# A minibinder on the hydrophobic face of a late embryogenesis abundant protein

The surface this binder covers is a broad, mostly hydrophobic patch where the target's helices meet its strands. The target is a late embryogenesis abundant protein from Bacteroidota, possibly a single domain of it, and the binder is a helical chain of 65 residues. All structures here are computer models, and their effects on binding are calculated rather than measured.

Target sequence: MKPVPHLPFLLTAFLTITIISCRNIKSPELKEIENLSIHKMGLKESVVNLKVHYFNPNNFGVKLKKAEGNAWIDGKALGQFTMDSLIKIAPKSDFWIPVKLKLDMSHFVENMAAAFLGKQVMLKINGTARVGKGFLFMNYPLEYEGKQSLESWLK

Starting binder: EHKSAEEILEEILNDPEKFNALPKPVQDEYRELAKKKGAKTMEEKQLALLEAMIRFFVKYVLGNQ

The predicted pose of the binder on its target:
Amino acid sequence: MKPVPHLPFLLTAFLTITIISCRNIKSPELKEIENLSIHKMGLKESVVNLKVHYFNPNNFGVKLKKAEGNAWIDGKALGQFTMDSLIKIAPKSDFWIPVKLKLDMSHFVENMAAAFLGKQVMLKINGTARVGKGFLFMNYPLEYEGKQSLESWLK
Amino acid sequence: EHKSAEEILEEILNDPEKFNALPKPVQDEYRELAKKKGAKTMEEKQLALLEAMIRFFVKYVLGNQ
């Protein structure tokens, strides 16, 4: 077994510095998915472009420079997401994040249909976001793994 | 027995039991998109349902963070 870099230690150090600087942070509020378009023409993988509409409830702004990652459901790949536009997020304001999804539509539809018919699914997300304040930018993990009941949050 | 995305979507659209088993928001979004786009062919209906599923997935991922 190869030694694994001590990523949790380095990540903990970055998070500690950020937490000290960003007290009383509230999560952005999801409003809507806008401008969704699907591009299937001539591609092995389908590309979906959309904008995610959020509201920043905080009394401070941040900048989002990049986000990327992968998602799985029940261990099966759903696709990749990316965002590569600098978004200046003002205090107490609405903002829009342009997102690109790269999906294998056969796997996506099959896995989502199975999830819709099931009672609970294991969602996994693994990625990074580059977030800044002023002129300083840091990378944060976008990591989630957990069982979710589709019924419990669809209301 | 591997099914394509098109086959799975068509099976759902042609079987009322399968369609009604979809989450209500997915059903509602499909109907709205199909009406708005004037979906007439099976291919157009499949794309509308696919969009409804993608919208639901994105909201599900973002709403459970």

Swaps always refer to the binder. Each candidate is made from, and compared with, the parent sequence, meaning the best design so far.

## Helix 1 and the face of helix 4

What does Ala5Tyr do in helix 1?

Prediction: The swap is expected to enhance affinity. Alanine rests against target Met105 and Val109, and tyrosine keeps both while reaching Ser106. The ring probably helps by covering more of that target helix. Tyr5 enters the parent sequence.

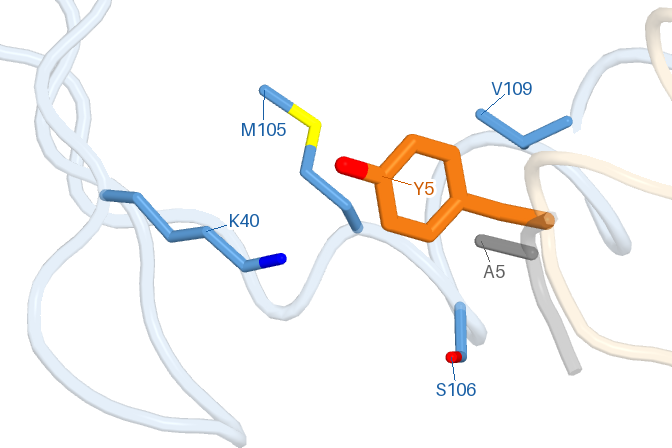
Ala5Tyr near target Met105, Ser106 and Val109, with the old side chain in gray, the new one in orange and target residues in blue. These views use one predicted model apiece and draw its polar contacts as dashes; the text follows the consensus of the predictions, so the two can differ.

How does Val58Ile fare in helix 4?

Prediction: Predicted affinity is essentially unchanged. Both side chains sit against target Ile33 and Leu50, so this site seems to accept an extra carbon without rewarding it. Val58 stays.

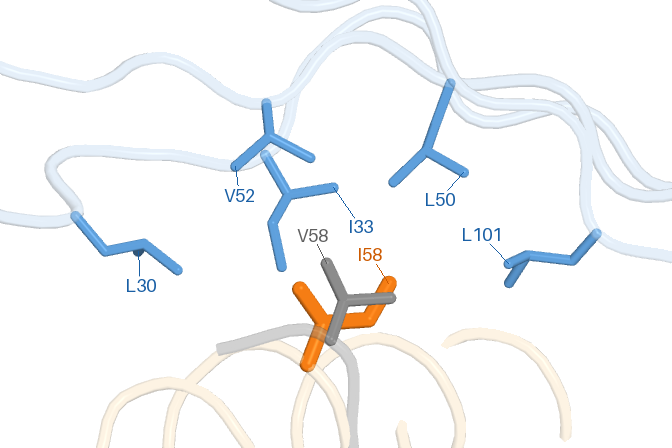
Val58Ile beside target Ile33 and Leu50.

What follows from Leu50Gln, earlier in the same helix?

Prediction: This is expected to hurt binding. The binder's leucine lies on target Ile38 and Met105. Glutamine keeps Met105, meets Leu43 and hydrogen-bonds to the Gly42 backbone, but leaves Ile38. The binder shifts and its Met53 loses target Met112, so the new bond may not repay the disturbed packing. The swap is dropped.

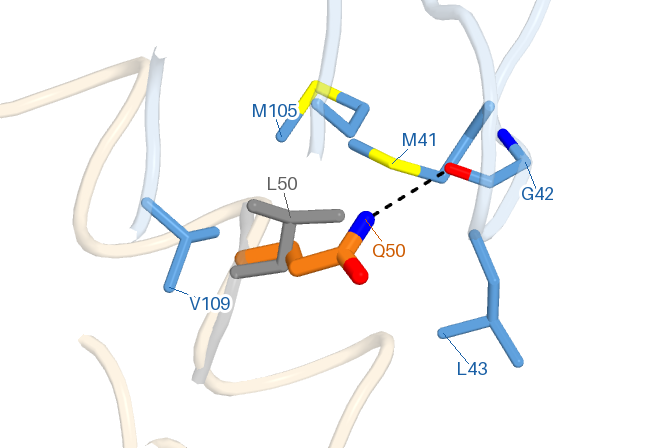
Leu50Gln near target Gly42, Leu43 and Met105, with the old binder laid onto the new pose.

What about Tyr5Gln + Leu62Met?

Prediction: Predicted affinity decreases sharply. Gln5 hydrogen-bonds to the backbone of target Met105 but gives up the ring's packing on Met105 and Ser106. In helix 4, Leu62 sits against target Val52, which methionine only grazes. Looser packing at either site could be responsible, and neither swap is kept.

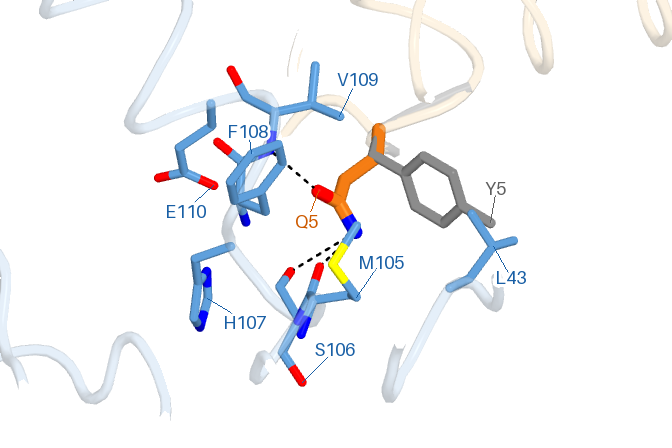
Tyr5Gln near target Met105, Ser106 and Val109, with the old binder laid onto the new pose.

## Charged edges and the packing between them

How does Glu6Gln + Ile12Val + Arg55Ile + Phe56His compare?

Prediction: The set is predicted to impair binding severely. The helix 1 swaps remove only faint contacts. In helix 4, isoleucine cannot reproduce Arg55's salt bridge to target Glu32 or its hydrogen bond to the Ile33 backbone. Phe56 lies against target Phe116 and Trp153, whereas the more polar histidine just brushes Trp153. These helix 4 losses are the likelier causes, and the parent sequence stands.

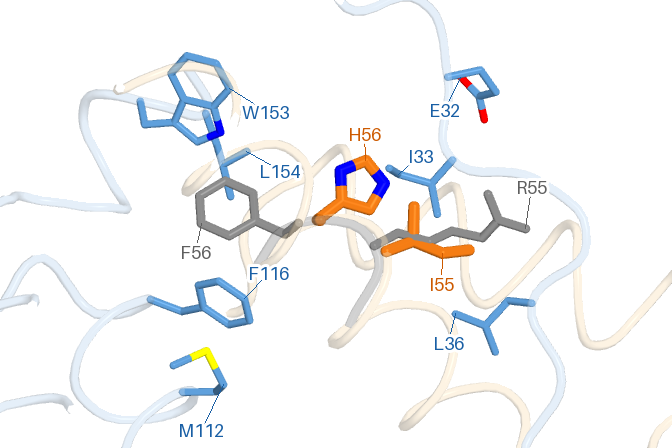
Arg55Ile and Phe56His with target Glu32, Ile33, Phe116 and Trp153.

What is the effect of His2Glu + Pro25Glu?

Prediction: Predicted affinity increases. Near the N-terminus, His2 hardly reaches target Glu110, while glutamate forms a salt bridge with target Lys44. In helix 3, Glu25 trades proline's glancing contact with target Trp153 for packing on Leu154, which binder Phe56 and Tyr60 now touch too. Either swap may supply the gain, and both join the parent sequence.

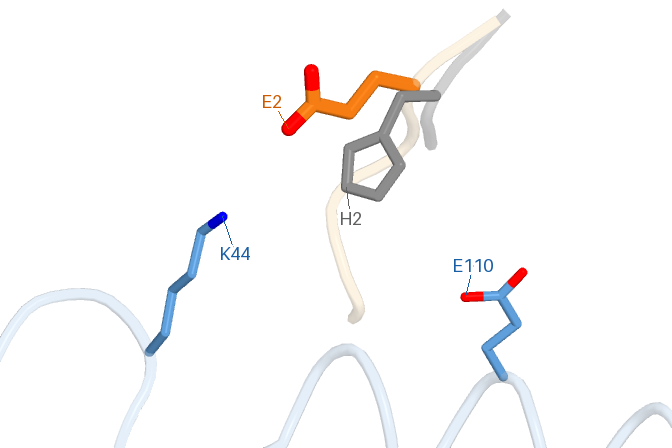
His2Glu with target Lys44 and Glu110.

What happens with Leu50Gly?

Prediction: It is expected to reduce affinity. Without a side chain, the position loses target Ile38 and only skims Met41 and Met105. The binder shifts, bringing its Leu47 onto target Met41 and Leu43 but breaking the salt bridge from its Glu6 to target Lys40. In this background the new packing apparently falls short of the old, so leucine remains.

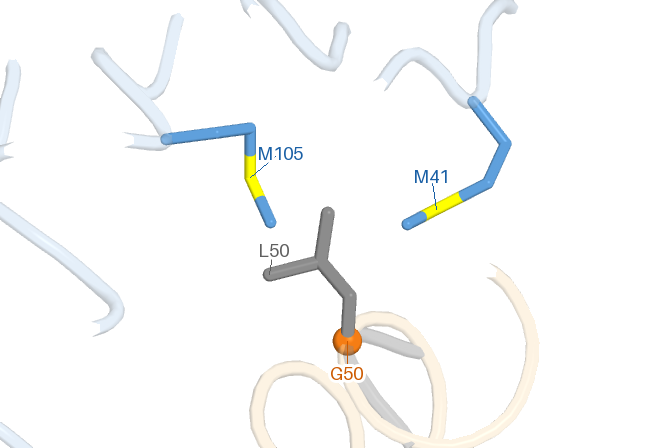
Leu50Gly beside target Met41 and Met105, with the old binder laid onto the new pose.

Where does Glu6Asp + Ile54Met + Phe56Leu + Lys59Arg lead?

Prediction: A large decrease in predicted affinity results. Asp6 preserves the salt bridge to target Lys40, and Arg59 makes one with Glu32. Met54 keeps much of isoleucine's packing, exchanging target Ile38 for Leu36 and Met105. Leu56 no longer reaches target Met112 or Leu150, making the lost ring a plausible but unproven cause. The candidate is discarded.

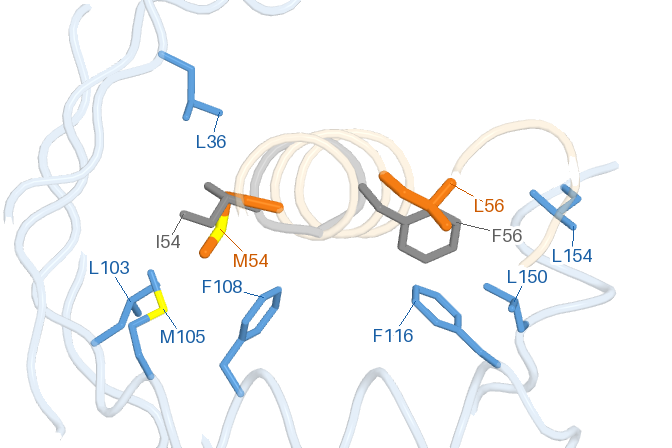
Ile54Met and Phe56Leu among target Leu36, Leu103, Phe108, Phe116 and Leu150.

And Lys59Arg alone?

Prediction: Binding is expected to stay about the same. Arginine retains lysine's contact with target Leu30 and adds the Glu32 salt bridge. Such a pair may gain little when water competes for both charges. Lys59 is retained.

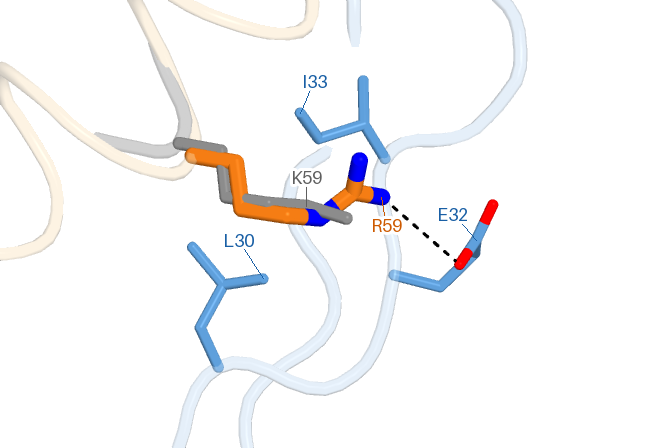
Lys59Arg with target Leu30 and Glu32.

## The central loop and the C-terminal end

What comes of Leu9Phe + Pro23Ala + Val26Leu + Glu51Ala?

Prediction: The combination is expected to hurt greatly, and the model finds no reliable placement for the binder. In the parent sequence, Leu9 touches target Val109, Pro23 in the loop and Val26 in helix 3 both meet Phe116, and Glu51 rests on Leu36. With no trustworthy new contacts, the cause stays open. None of the swaps is kept.

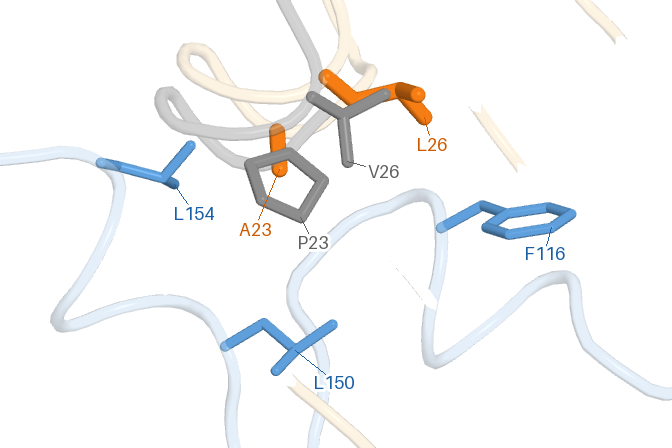
Pro23Ala and Val26Leu near target Phe116, Leu150 and Leu154.

How does Glu25Phe + Val61Glu + Leu62Tyr + Gln65Phe fare?

Prediction: Predicted affinity falls steeply. Phe25 loses target Leu154, and Glu61 leaves Leu123 and Trp153 for Phe81 and Ile125, putting a charge among hydrophobic side chains. Tyr62 adds contacts with target Val52 and Val99, and Phe65 moves from Ile125 to Leu142. Meanwhile the binder shifts and its Met53 loses target Val109 and Met112, suggesting that new contacts at the tip cannot replace central ones. The parent sequence is unchanged.

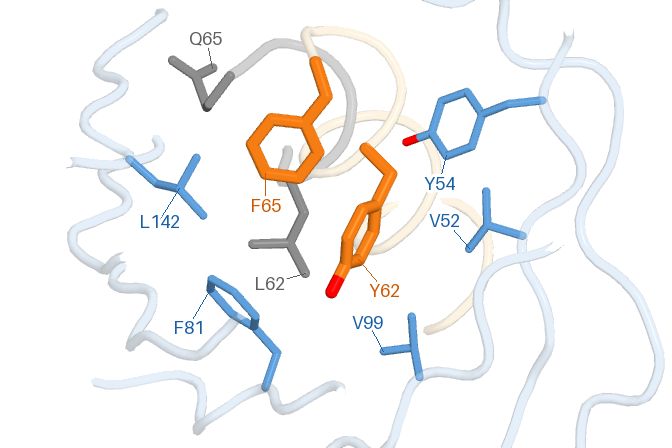
Gln65Phe and Leu62Tyr near target Val52, Phe81, Val99 and Leu142, with the old binder laid onto the new pose.

What does Val26Gln + Arg55Phe + Phe57Ile + Gln65Asn do?

Prediction: It is predicted to impair binding heavily, leaving no credible docked arrangement. Before the swaps, Phe57 nestles among target Ala71, Leu78, Phe108 and Met112, while Val26 touches Phe116, Arg55 bonds to the Ile33 backbone and Gln65 meets Ile125. Several supports may fail together, but their shares cannot be separated. This candidate is set aside.

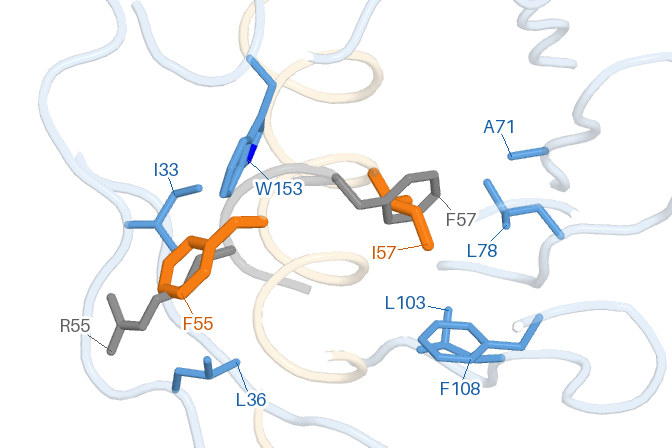
Phe57Ile and Arg55Phe near target Ile33, Leu36, Leu78 and Phe108.

## The aromatic patch and its surroundings

What is the effect of Phe56Ile by itself?

Prediction: The swap is expected to reduce affinity greatly. Phenylalanine spans target Met112, Phe116, Leu150, Trp153 and Leu154, and isoleucine keeps only Trp153. Both are hydrophobic, so the ring's reach and flat shape probably matter. Phe56 stays.

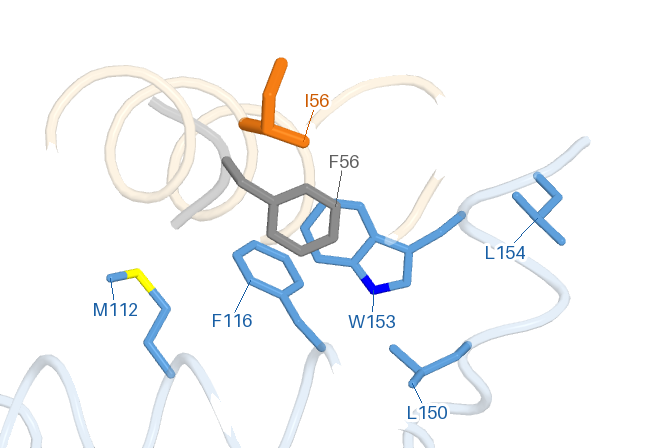
Phe56Ile among target Met112, Phe116, Leu150, Trp153 and Leu154.

How about Ile54Leu + Phe56Tyr + Val58Ile + Gln65Asn?

Prediction: Predicted affinity drops by a wide margin. Leu54 loses target Ile38 and Val48, and Tyr56 retains only Phe116, perhaps because its hydroxyl suits the greasy site poorly. Ile58, neutral when tried alone, adds target Leu101, while Asn65 leaves Ile125 and grazes Tyr144. Positions 54 and 56 are the main suspects, and nothing carries forward.

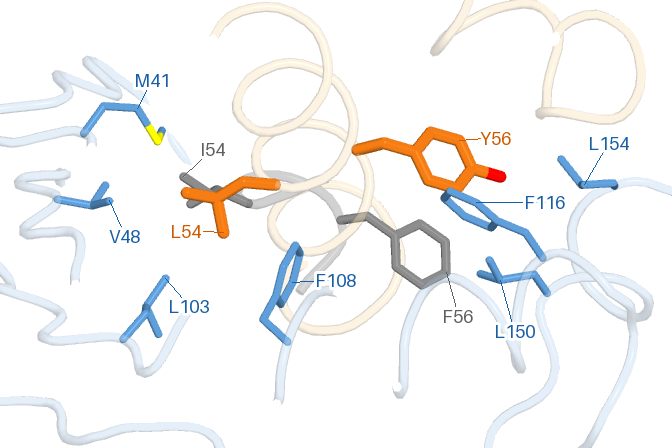
Ile54Leu and Phe56Tyr with target Val48, Leu103, Phe108 and Phe116.

What follows from Tyr5Ala + Glu25Pro + Glu44Asp + Gln46Glu?

Prediction: These swaps are expected to hurt. Ala5 still meets target Met105 and Val109, but Pro25 loses Leu154. At the start of helix 4, binder position 44 has no lasting contact either way, and Glu46 just brushes target Leu43. Undoing swaps from earlier gains may explain the decline. The parent sequence holds.

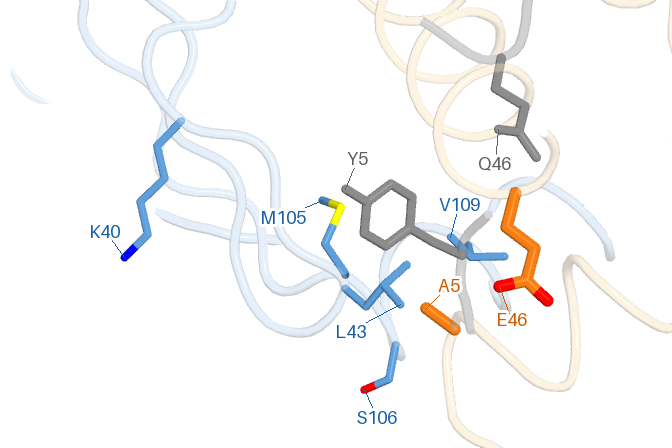
Tyr5Ala and Gln46Glu near target Leu43, Met105 and Val109.

What happens with Val58Lys?

Prediction: Binding is predicted to be badly impaired, and the binder has no dependable pose. Valine sits against target Ile33 and Leu50, where isoleucine also fits. Burying a charge there is probably costly, so valine remains.

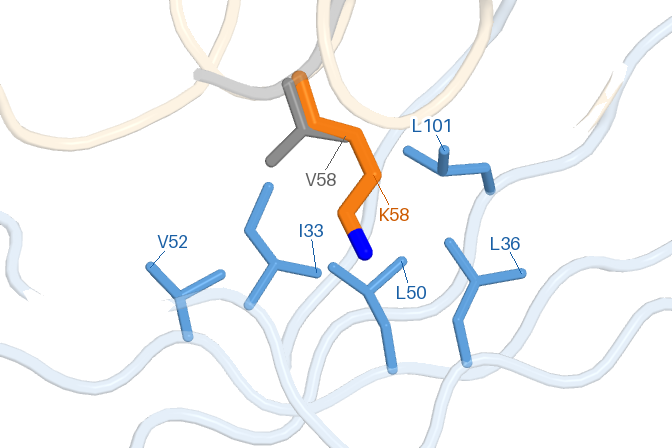
Val58Lys near target Ile33 and Leu50, with the variant laid onto the earlier design's pose.

How does Tyr5Ala + Leu22Trp + Gln46Glu + Leu50Gly compare?

Prediction: Together they are predicted to improve binding. In the loop, Trp22 keeps leucine's contact with target Phe116 and adds Ala113. Ala5 holds target Met105 and Val109, while Gly50 gives up Ile38. The binder shifts, settling its Glu46 on target Leu43 and its Leu47 on Met41, and its Glu2 hydrogen-bonds to target His107.

Only Trp22 is absent from earlier losing candidates, but it is never tested alone. The small residues at 5 and 50 may suit the shifted pose when these partners are present. All four swaps are kept.

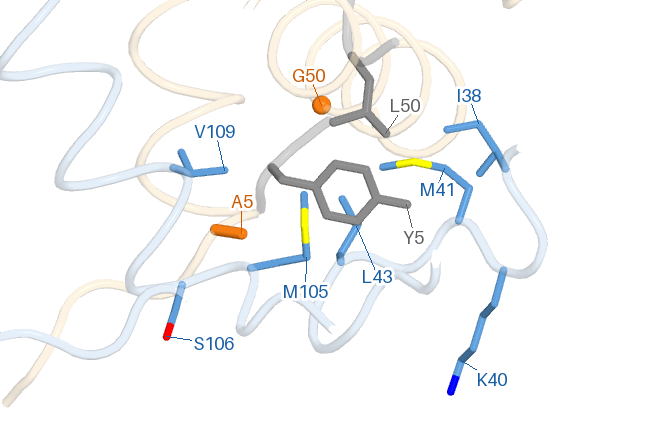
Tyr5Ala and Leu50Gly near target Met41, Leu43, Met105 and Val109.

## The interface as a whole

That last candidate is the best overall, with a confidently modelled interface and predicted binding far better than the start. Its net changes are His2Glu + Leu22Trp + Pro25Glu + Gln46Glu + Leu50Gly.

Final binder: EEKSAEEILEEILNDPEKFNAWPKEVQDEYRELAKKKGAKTMEEKELALGEAMIRFFVKYVLGNQ

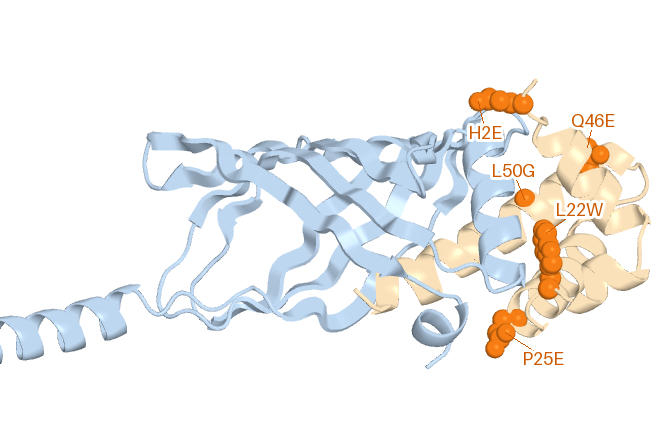
The final complex, with the target in pale blue, the binder in pale orange and side chains that differ from the start as orange spheres.

The predictions favor a continuous hydrophobic face on binder helix 4. The clearest preferences are phenylalanine at 56, spanning target Met112, Phe116, Leu150, Trp153 and Leu154, and valine or isoleucine at 58, against target Ile33 and Leu50. Binder Met53, Ile54 and Phe57 surround target Phe108, while Trp22, Pro23 and Val26 cover target Phe116, though none of these is tested singly.

At the edges, the predictions favor glutamates at binder positions 2 and 25, introduced as a pair. Positions 5 and 50 depend on context: tyrosine and leucine do better in the earlier backgrounds, yet alanine and glycine appear in the best design alongside Trp22 and Glu46. The models argue against replacing Phe56, placing a charge at 58, or giving up central packing for an extra hydrogen bond or salt bridge.